Scientist: The chemical problem at this site is that it is two surfaces in one. Greasy side chains sit beside amides and charged groups, so a binder has to bury the first without stranding the second. The target is the Lar family restriction alleviation protein, and the binder is a nanobody. None of the binding verdicts we discuss has a measured affinity behind it; they and the structures are computed predictions.

Target sequence: MEELKKCPFCGGEARIKMERKNNVGWTIWCECKKCYAKAEGYCPSMQNADNALNSINTCKINTIEAWNRRWNK

Starting nanobody: QVQLVESGGGLVQAGGSLRLSCAASGYISSIDSMGWYRQAPGKERELVAGIITFADFTYYADSVKGRFTISRDNAKNTVYLQMNSLKPEDTAVYYCAAVEFGSSLRYYWGQGTQVTVSS

Structure prediction before any mutation:
Amino acid sequence: MEELKKCPFCGGEARIKMERKNNVGWTIWCECKKCYAKAEGYCPSMQNADNALNSINTCKINTIEAWNRRWNK
Amino acid sequence: QVQLVESGGGLVQAGGSLRLSCAASGYISSIDSMGWYRQAPGKERELVAGIITFADFTYYADSVKGRFTISRDNAKNTVYLQMNSLKPEDTAVYYCAAVEFGSSLRYYWGQGTQVTVSS
């Protein structure tokens, strides 16, 4: 799994967030701890427990890639 | 290099309760999920419940939803499974699992603890 790069705006450390959002459901995204800049969020499938863990893993990978790609350009 | 130690299994009558504990040690900073699986004789190991370490999110197999509750003590790196309204079909060896996310899921397993529910 790729490591999170520093925030391109402020140089702060990034983190993974996962929250339940109104009208969307569970969402996983990267954000800066200092300035709260965010990359695009991804919504894991929560249809059953068997698939939830794999879906959350995939979403975490995707949002890390989106964070690293978006801010490196 | 993650070690998991389960405790709390035993014999209990149907309708009764048990609380399982799993203490984690070693390189636990990379663990993305902790949870419980169970295996009855002649059956495949199945998910029971889990918790995501970086979120306030828990997940349960349909067969235990409403009866079992998973919780975590962050300070002790310990997860608990409160099992209420136990049924004979809950009889199994219960395994603690720690999961590291990546290109695939990497599992670390405890030795297991026996839970036997008599009718």

Residues are counted straight along each chain, not by an antibody numbering scheme. What does the starting model show?

Colleague: On the target, Ile16, Met18, Trp26, Leu53 and Ile56 supply most of the grease, with Asn54, Asn57 and Lys60 close by. From the binder, CDR2 brings Phe54 and Phe57, and CDR3 brings Phe101 and Leu105. Asp32 in CDR1 forms a salt bridge with the target's Lys60. The backbone of Gly102 hydrogen-bonds to the target's Asn57. This design is the first current lead.

Scientist: The first trial combines Asp32 to Val in CDR1, Phe57 to Pro and Tyr59 to Arg in CDR2, and Tyr107 to Asn late in CDR3. Is that a stronger binder than the current lead, or a weaker one?

Colleague: A weaker one, by a large predicted margin, so the start stays in the lead. Before the change, Asp32 pairs with Lys60, Phe57 packs against Met18, Trp26, Met46 and Ile56, Tyr59 rests on Leu53, and Tyr107 just grazes Leu53. The variant has no reliable modelled placement, so its new contacts can't be read. Val has no charge to offer Lys60, which may contribute, but four replacements share the blame.

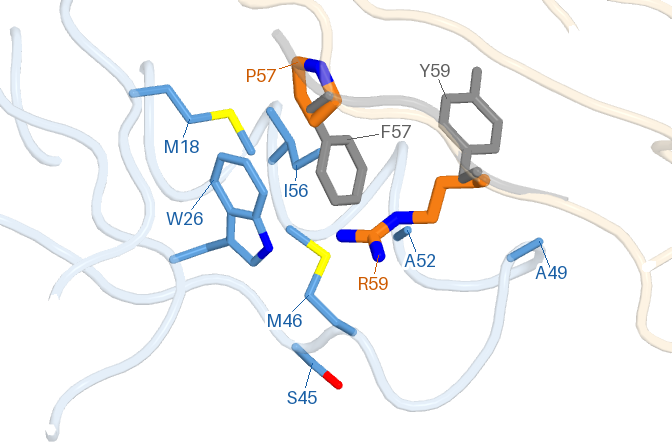
Phe57 to Pro and Tyr59 to Arg, laid onto the earlier design's pose, near target residues Met18, Trp26, Met46, Ala49 and Ile56; old side chains are gray, new ones orange and the target's blue. Only one of the repeated predictions is pictured each time, with dashes for its possible hydrogen bonds; a bond that most other predictions lack is treated as absent in the text.

Scientist: Next, Phe57 to Gly in CDR2 with Leu105 to Val in CDR3. Does this pair gain or lose affinity against the current lead?

Colleague: It is predicted to lose affinity, and heavily; the lead is unchanged. Phe57 covers Met18, Trp26, Met46 and Ile56, whereas Gly57 only brushes Trp26. Leu105 touches Leu53, Asn54 and Asn57, and Val105 keeps just Asn57. Gly has no side chain to cover the greasy patch, a likely part of the loss, though the trial doesn't separate the two positions.

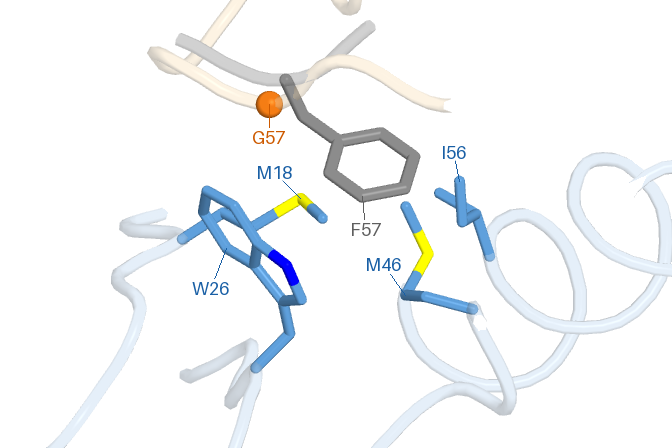
Phe57 to Gly, with target residues Met18, Trp26, Met46 and Ile56.

Scientist: Now a single replacement in CDR2, Tyr59 to Phe. How would you rate it?

Colleague: Neutral, most likely. Tyr59 packs on the target's Leu53, and Phe59 does the same while also reaching Ala49. The aromatic ring is kept and only the hydroxyl goes, so that hydroxyl probably matters little here. With no predicted advantage, Phe59 isn't carried forward, and the lead keeps Tyr59.

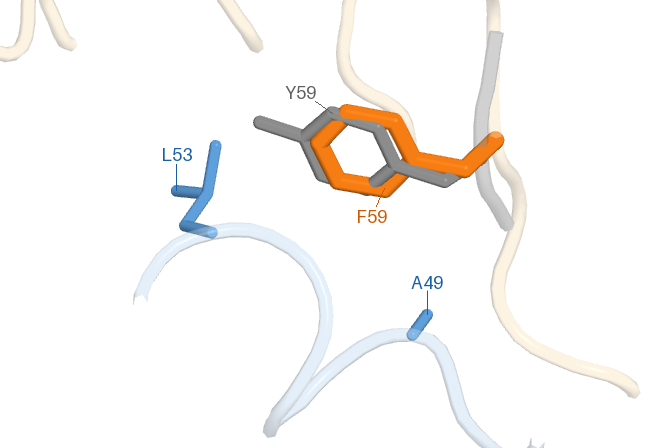
Tyr59 to Phe, with target residues Ala49 and Leu53.

Scientist: Then Asp32 to Thr in CDR1 together with Leu105 to Ile in CDR3. Does that variant lose affinity for the target?

Colleague: Yes, a large loss is predicted, and the start still leads. Asp32 gives up its salt bridge with Lys60, since Thr is uncharged. Leu105 had been packing on Leu53, Asn54 and Asn57. The model finds no dependable pose for the variant, so what Ile105 does is unknown. The lost charge is a plausible reason, but the pair is untested separately so far.

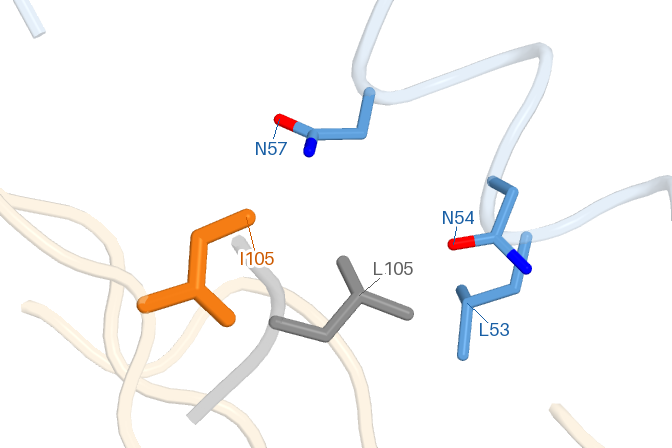
Leu105 to Ile, laid onto the earlier design's pose, with target residues Leu53, Asn54 and Asn57.

Scientist: Phe101 to Asn, alone, in CDR3. Stronger than the current lead, or weaker?

Colleague: Weaker, again by a wide predicted margin, and the lead doesn't move. Phe101 lies against the target's Leu53, Ile56 and Asn57. With Asn101, the model no longer settles on a trustworthy placement. A small polar amide is a poor substitute for an aromatic ring beside Leu53 and Ile56, which probably explains it. As the only replacement, it takes the whole predicted effect.

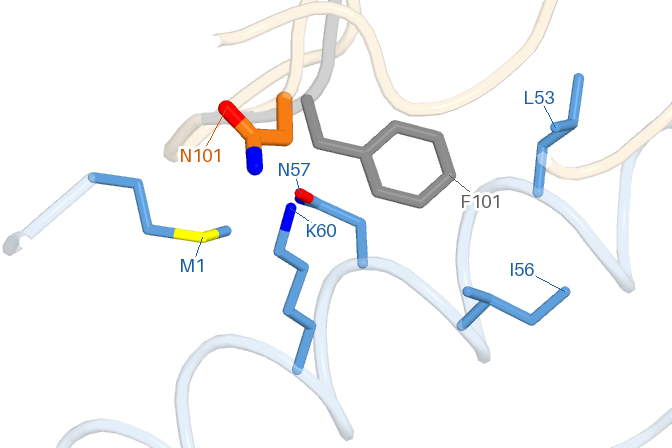
Phe101 to Asn, with target residues Leu53, Ile56, Asn57 and Lys60.

Scientist: Next come two in CDR2: Phe54 to Trp and Phe57 to Tyr. Does the variant gain or lose affinity?

Colleague: It is predicted to gain affinity, so it becomes the current lead. Phe54 packs on Ile16 and Lys60; Trp54 keeps both and adds Met18, Ile28 and Ile56. Tyr57 holds the same four contacts as Phe57. Trp's larger ring system may simply cover more of the greasy surface, but the two replacements arrive together, so neither can claim the gain.

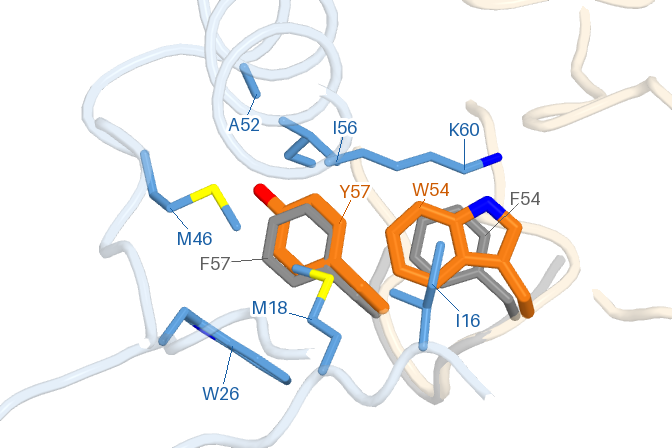
Phe54 to Trp and Phe57 to Tyr, with target residues Ile16, Met18, Trp26, Met46, Ile56 and Lys60.

Scientist: Building on that, a set of four: Ser33 to Tyr in CDR1, Ile52 to Phe and Tyr57 to Val in CDR2, and Gly102 to Glu in CDR3. Your rating?

Colleague: Harmful, most likely, and severely so; the lead stays put. Some contacts grow: Tyr33 packs on Leu53, which Ser33 only grazed, and Phe52 adds Met18 and Leu53 to Ile56. Glu102 retains the backbone hydrogen bond to Asn57. But Val57 loses Met46 and Ile56, Trp54 loses Ile28, and Tyr59 loses Leu53. Val is smaller than Tyr and probably covers too little, though the set can't be untangled.

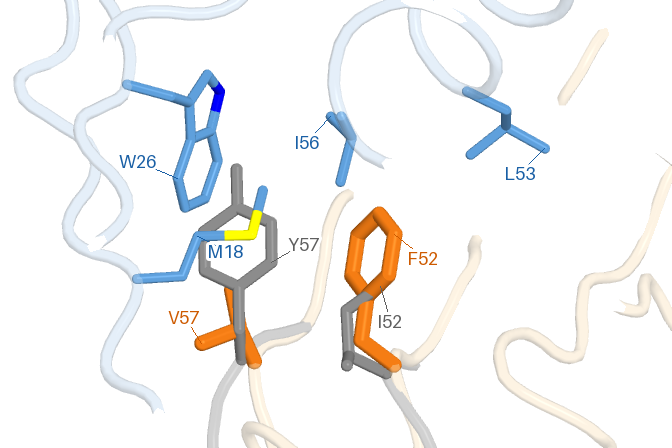
Tyr57 to Val and Ile52 to Phe, with the old binder laid onto the new pose, near target residues Met18, Trp26, Leu53 and Ile56.

Scientist: Leu105 to Ile returns, this time by itself. Does it lose affinity?

Colleague: No, affinity is predicted to be preserved. Leu105 touches Leu53, Asn54 and Asn57; Ile105 lets go of Leu53 and keeps both asparagines. The side chains are equally greasy and about the same size, which likely explains the tie. It also shifts suspicion for the earlier pair toward Asp32 to Thr, although the CDR2 background differs now. The lead keeps Leu105.

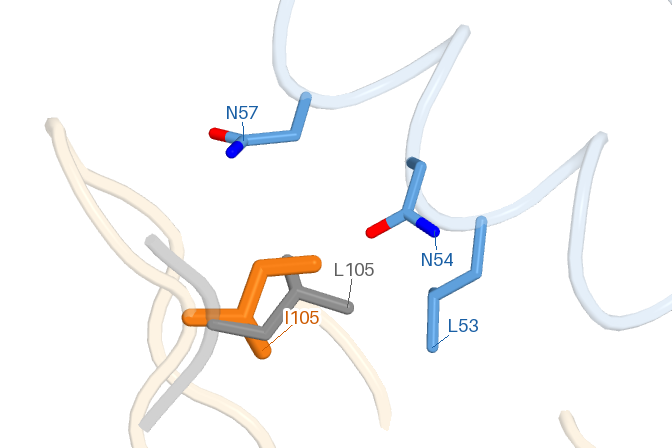
Leu105 to Ile, with target residues Leu53, Asn54 and Asn57.

Scientist: Four more: Ile52 to Val and Asp56 to Gln in CDR2, Phe101 to Tyr and Ser104 to Thr in CDR3. Stronger or weaker than the current lead?

Colleague: Weaker, by a large predicted margin, so nothing carries forward. Val52 only skims Ile56, where Ile52 packed firmly. Tyr101 keeps Ile56 and Asn57 but loses Leu53. Gln56 grazes Trp26 just as Asp56 did, and Thr104 drops Ser104's faint touch on Asn57. Val's shorter side chain may explain the weaker hold on Ile56, but these modest losses don't fully account for so big a drop.

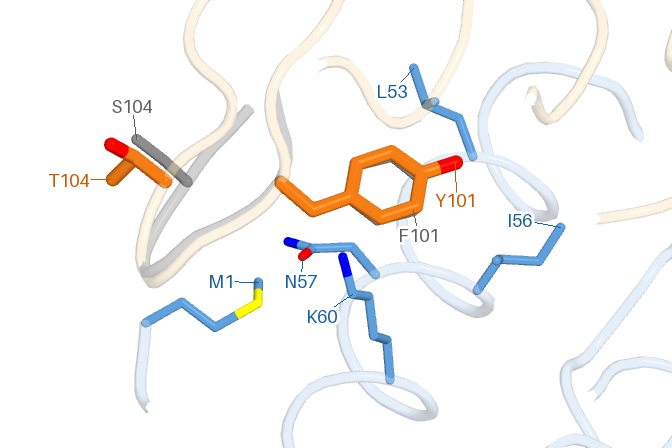
Phe101 to Tyr and Ser104 to Thr, with target residues Leu53, Ile56 and Asn57.

Scientist: Another four: Ile52 to Pro, Tyr59 to Thr, Gly102 to Arg and Leu105 to Val. Is affinity gained or lost?

Colleague: Lost, according to the prediction, plainly though not drastically. The lead holds. Pro52 trades Ile56 for Leu53, while Thr59 keeps Tyr59's contacts with Ala49 and Leu53. Arg102 no longer makes the backbone hydrogen bond to Asn57 and only grazes Ile61. Val105 has no lasting contact. Phe101 moves off Leu53 and Ile56 toward Asn54, and Trp54 gains a hydrogen bond to Asn57. The lost greasy packing is a likely cost, but it can't be pinned on one replacement.

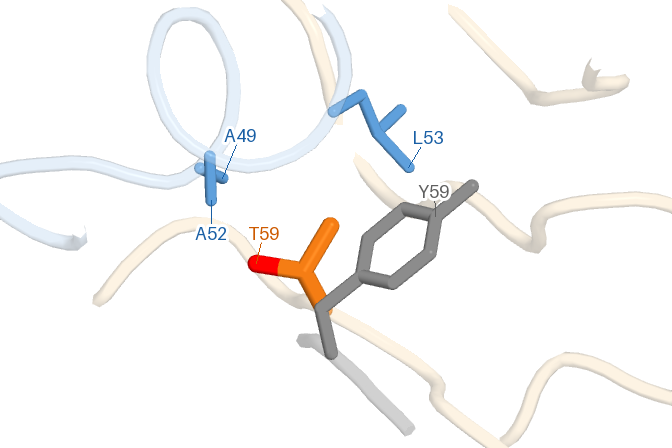
Tyr59 to Thr, with target residues Ala49, Ala52 and Leu53.

Scientist: Now Trp54 to Phe in CDR2, with Val99 to Ile, Ser103 to Tyr and Leu105 to Ile in CDR3. How does that rate?

Colleague: Beneficial, most likely, and it becomes the current lead. Phe54 gives up Ile28 and Ile56 but keeps Ile16, Met18 and Lys60. Ile99 packs on Leu53, which Val99 only grazed. Ser103 had no steady partner; Tyr103 packs on Met1 and Ile61 and hydrogen-bonds to Glu65. Ile105 keeps only Asn57. Tyr's size and polar hydroxyl suit that mixed spot, a possible reason for the gain, but the credit belongs to the set.

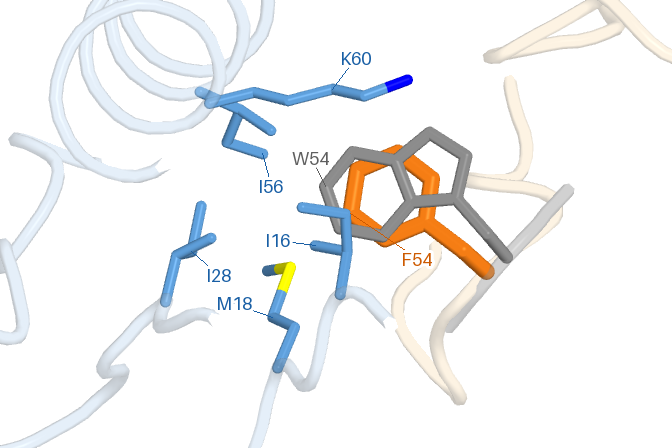
Trp54 to Phe, with target residues Ile16, Met18, Ile28, Ile56 and Lys60.

Scientist: That new Tyr103 is then changed alone, Tyr103 to Pro. Does the variant lose affinity?

Colleague: No, affinity is predicted to hold steady. That is surprising on contacts alone: Pro103 only brushes Met1 and Ile61, and the hydrogen bond to Glu65 is gone. The contacts don't explain the tie. It suggests that Tyr103's visible interactions add little to the predicted strength. The lead still carries Tyr103.

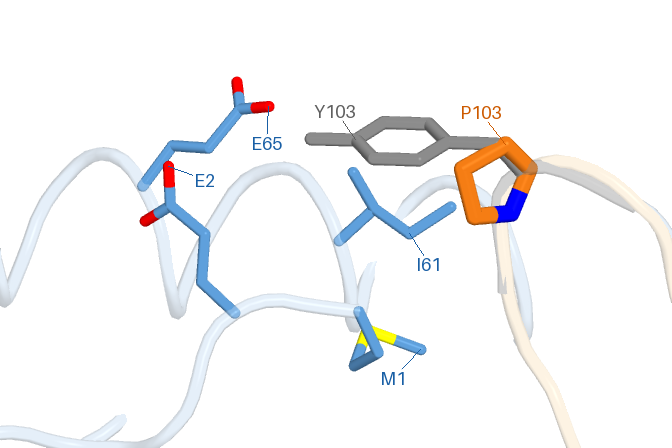
Tyr103 to Pro, with target residues Met1, Ile61 and Glu65.

Scientist: Gly102 to Arg, this time alone. A stronger binder or a weaker one?

Colleague: A much weaker one, by prediction, and the lead remains. The backbone hydrogen bond from position 102 to Asn57 disappears, and Arg102 offers only glancing touches to Met1, Asn57 and Ile61. Phe101 picks up Lys60, while Leu47, a framework residue, loses Asp50. A long side chain where Gly had none probably disturbs the close fit of this loop.

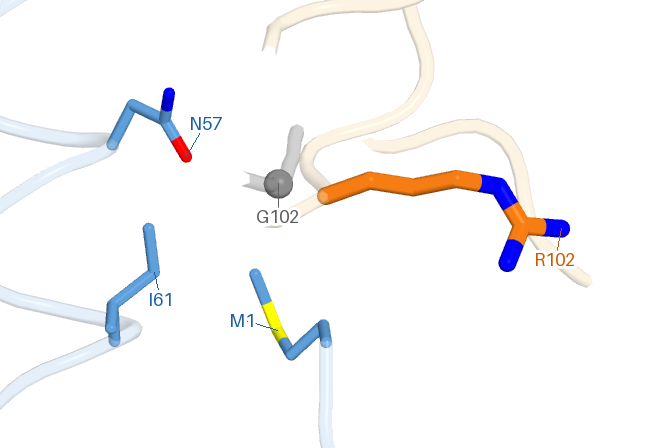
Gly102 to Arg, with target residues Met1, Asn57 and Ile61.

Scientist: Two in CDR3 next: Ile99 to Thr and Tyr103 to Ser. Gain or loss?

Colleague: A predicted loss, plain rather than large; the lead is unchanged. Thr99 just grazes Leu53, where Ile99 packed, and Ser103 keeps only a light touch on Ile61. Ile105 gains Leu53 and Asn54, but Leu47 loses Asp50 and Tyr57 loses Ala52. Thr is more polar than Ile and so a poorer partner for Leu53. Since Pro103 was tolerated, position 99 is the likelier culprit, but Ser is not Pro, and the pair leaves it open.

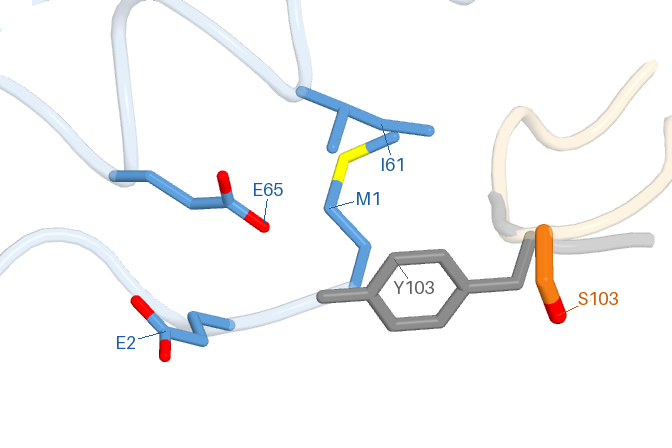
Tyr103 to Ser, with target residues Met1, Ile61 and Glu65.

Scientist: Tyr107 to Arg, near the end of CDR3. Your rating?

Colleague: Beneficial, most likely, and it takes over as the current lead. Yet Arg107 only grazes Leu53, exactly as Tyr107 did. The one listed change is elsewhere: Ile105 now also packs on Asn54. That is thin evidence for a cause, so the contacts leave the gain largely unexplained.

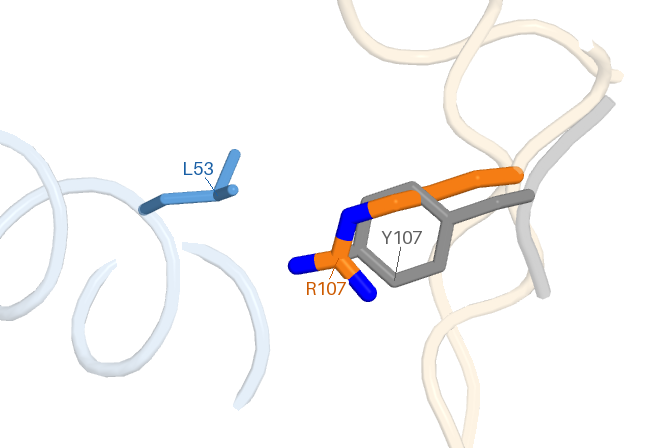
Tyr107 to Arg, with target residue Leu53.

Scientist: Then Ile52 to Val, Tyr57 to Arg and Tyr59 to Arg in CDR2, plus Phe101 to Glu in CDR3. Is affinity lost?

Colleague: Yes, and the predicted loss is large; the lead stands. In that lead, Ile52 packs on Ile56, Tyr57 spans Met18, Trp26, Met46, Ala52 and Ile56, Tyr59 covers Ala49 and Leu53, and Phe101 sits on Leu53, Ile56 and Asn57. The variant yields no dependable pose. Putting three charged side chains where aromatic rings met a greasy surface is the probable problem, with no way to apportion it.

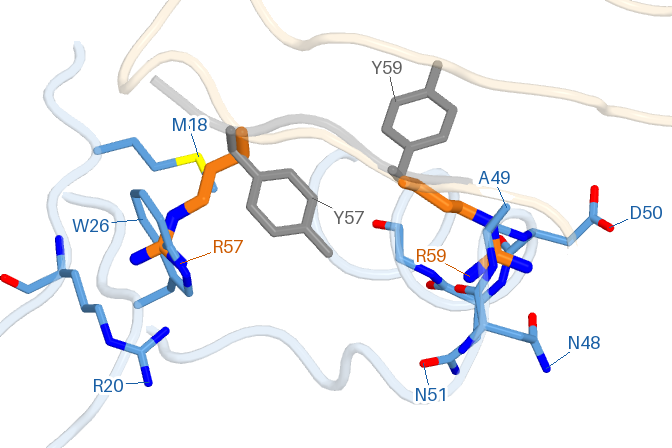
Tyr57 to Arg and Tyr59 to Arg, laid onto the earlier design's pose, near target residues Met18, Trp26, Ala49 and Ala52.

Scientist: And Gly102 to Ala, the smallest step up from Gly. Stronger or weaker?

Colleague: Weaker, by a large predicted margin, so the lead is kept. The backbone hydrogen bond to Asn57 survives, and Ile105 even gains Leu53. Tyr103, however, loses Met1 and its hydrogen bond to Glu65. Those losses hardly suffice, given that Pro103 managed without them. Perhaps even one added methyl is poorly accommodated here, but the contacts don't show why.

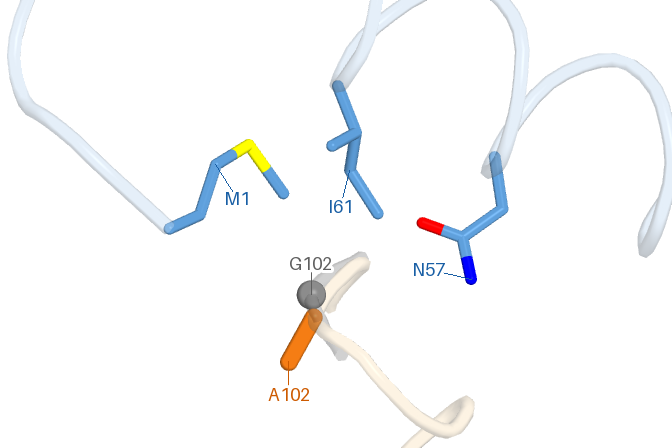
Gly102 to Ala, with target residues Met1, Asn57 and Ile61.

Scientist: So which design finishes as the overall best?

Colleague: The one that took the lead with Arg107. Against the start it carries Tyr57, Ile99, Tyr103, Ile105 and Arg107, with Phe54 back to its original identity. It is predicted to bind far more strongly than the start.

Final nanobody: QVQLVESGGGLVQAGGSLRLSCAASGYISSIDSMGWYRQAPGKERELVAGIITFADYTYYADSVKGRFTISRDNAKNTVYLQMNSLKPEDTAVYYCAAIEFGYSIRRYWGQGTQVTVSS

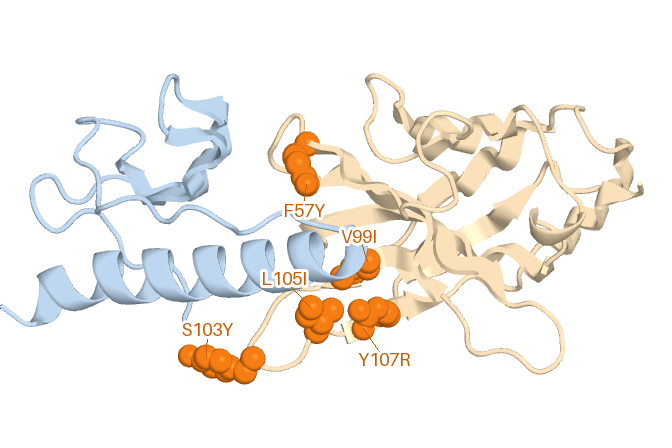
The whole final complex, with the target in pale blue, the binder in pale orange, and the side chains that differ from the start as orange spheres.

Scientist: What does this target want from a binder, then?

Colleague: The predictions favor an aromatic core. Position 57 wants Phe or Tyr over Met18, Trp26, Met46 and Ile56; Gly, Pro, Val and Arg appear there only in losing sets. Position 54 works as Phe or Trp. Position 101 wants Phe: Asn alone is severely harmful, and Tyr and Glu both sit in losing sets. At 59, Tyr and Phe are equivalent.

Around that core, Ile52 is best left alone, though its replacements were never tested singly. Position 105 accepts Leu or Ile, while Val appears only in losing sets. Ile at 99 suits Leu53 better than Thr probably does.

The polar needs are few. Asp32 should keep its charge for Lys60, a lesson drawn only from combined trials. Gly102 has the clearest rule: keep it Gly, since Ala and Arg each fail badly alone, even though Ala preserves the hydrogen bond to Asn57. Position 103 is more forgiving, with Tyr and Pro level, and Arg107 is favored over Tyr for reasons the contacts don't reveal. Above all, avoid putting charge or small polar groups where the aromatic rings meet the grease.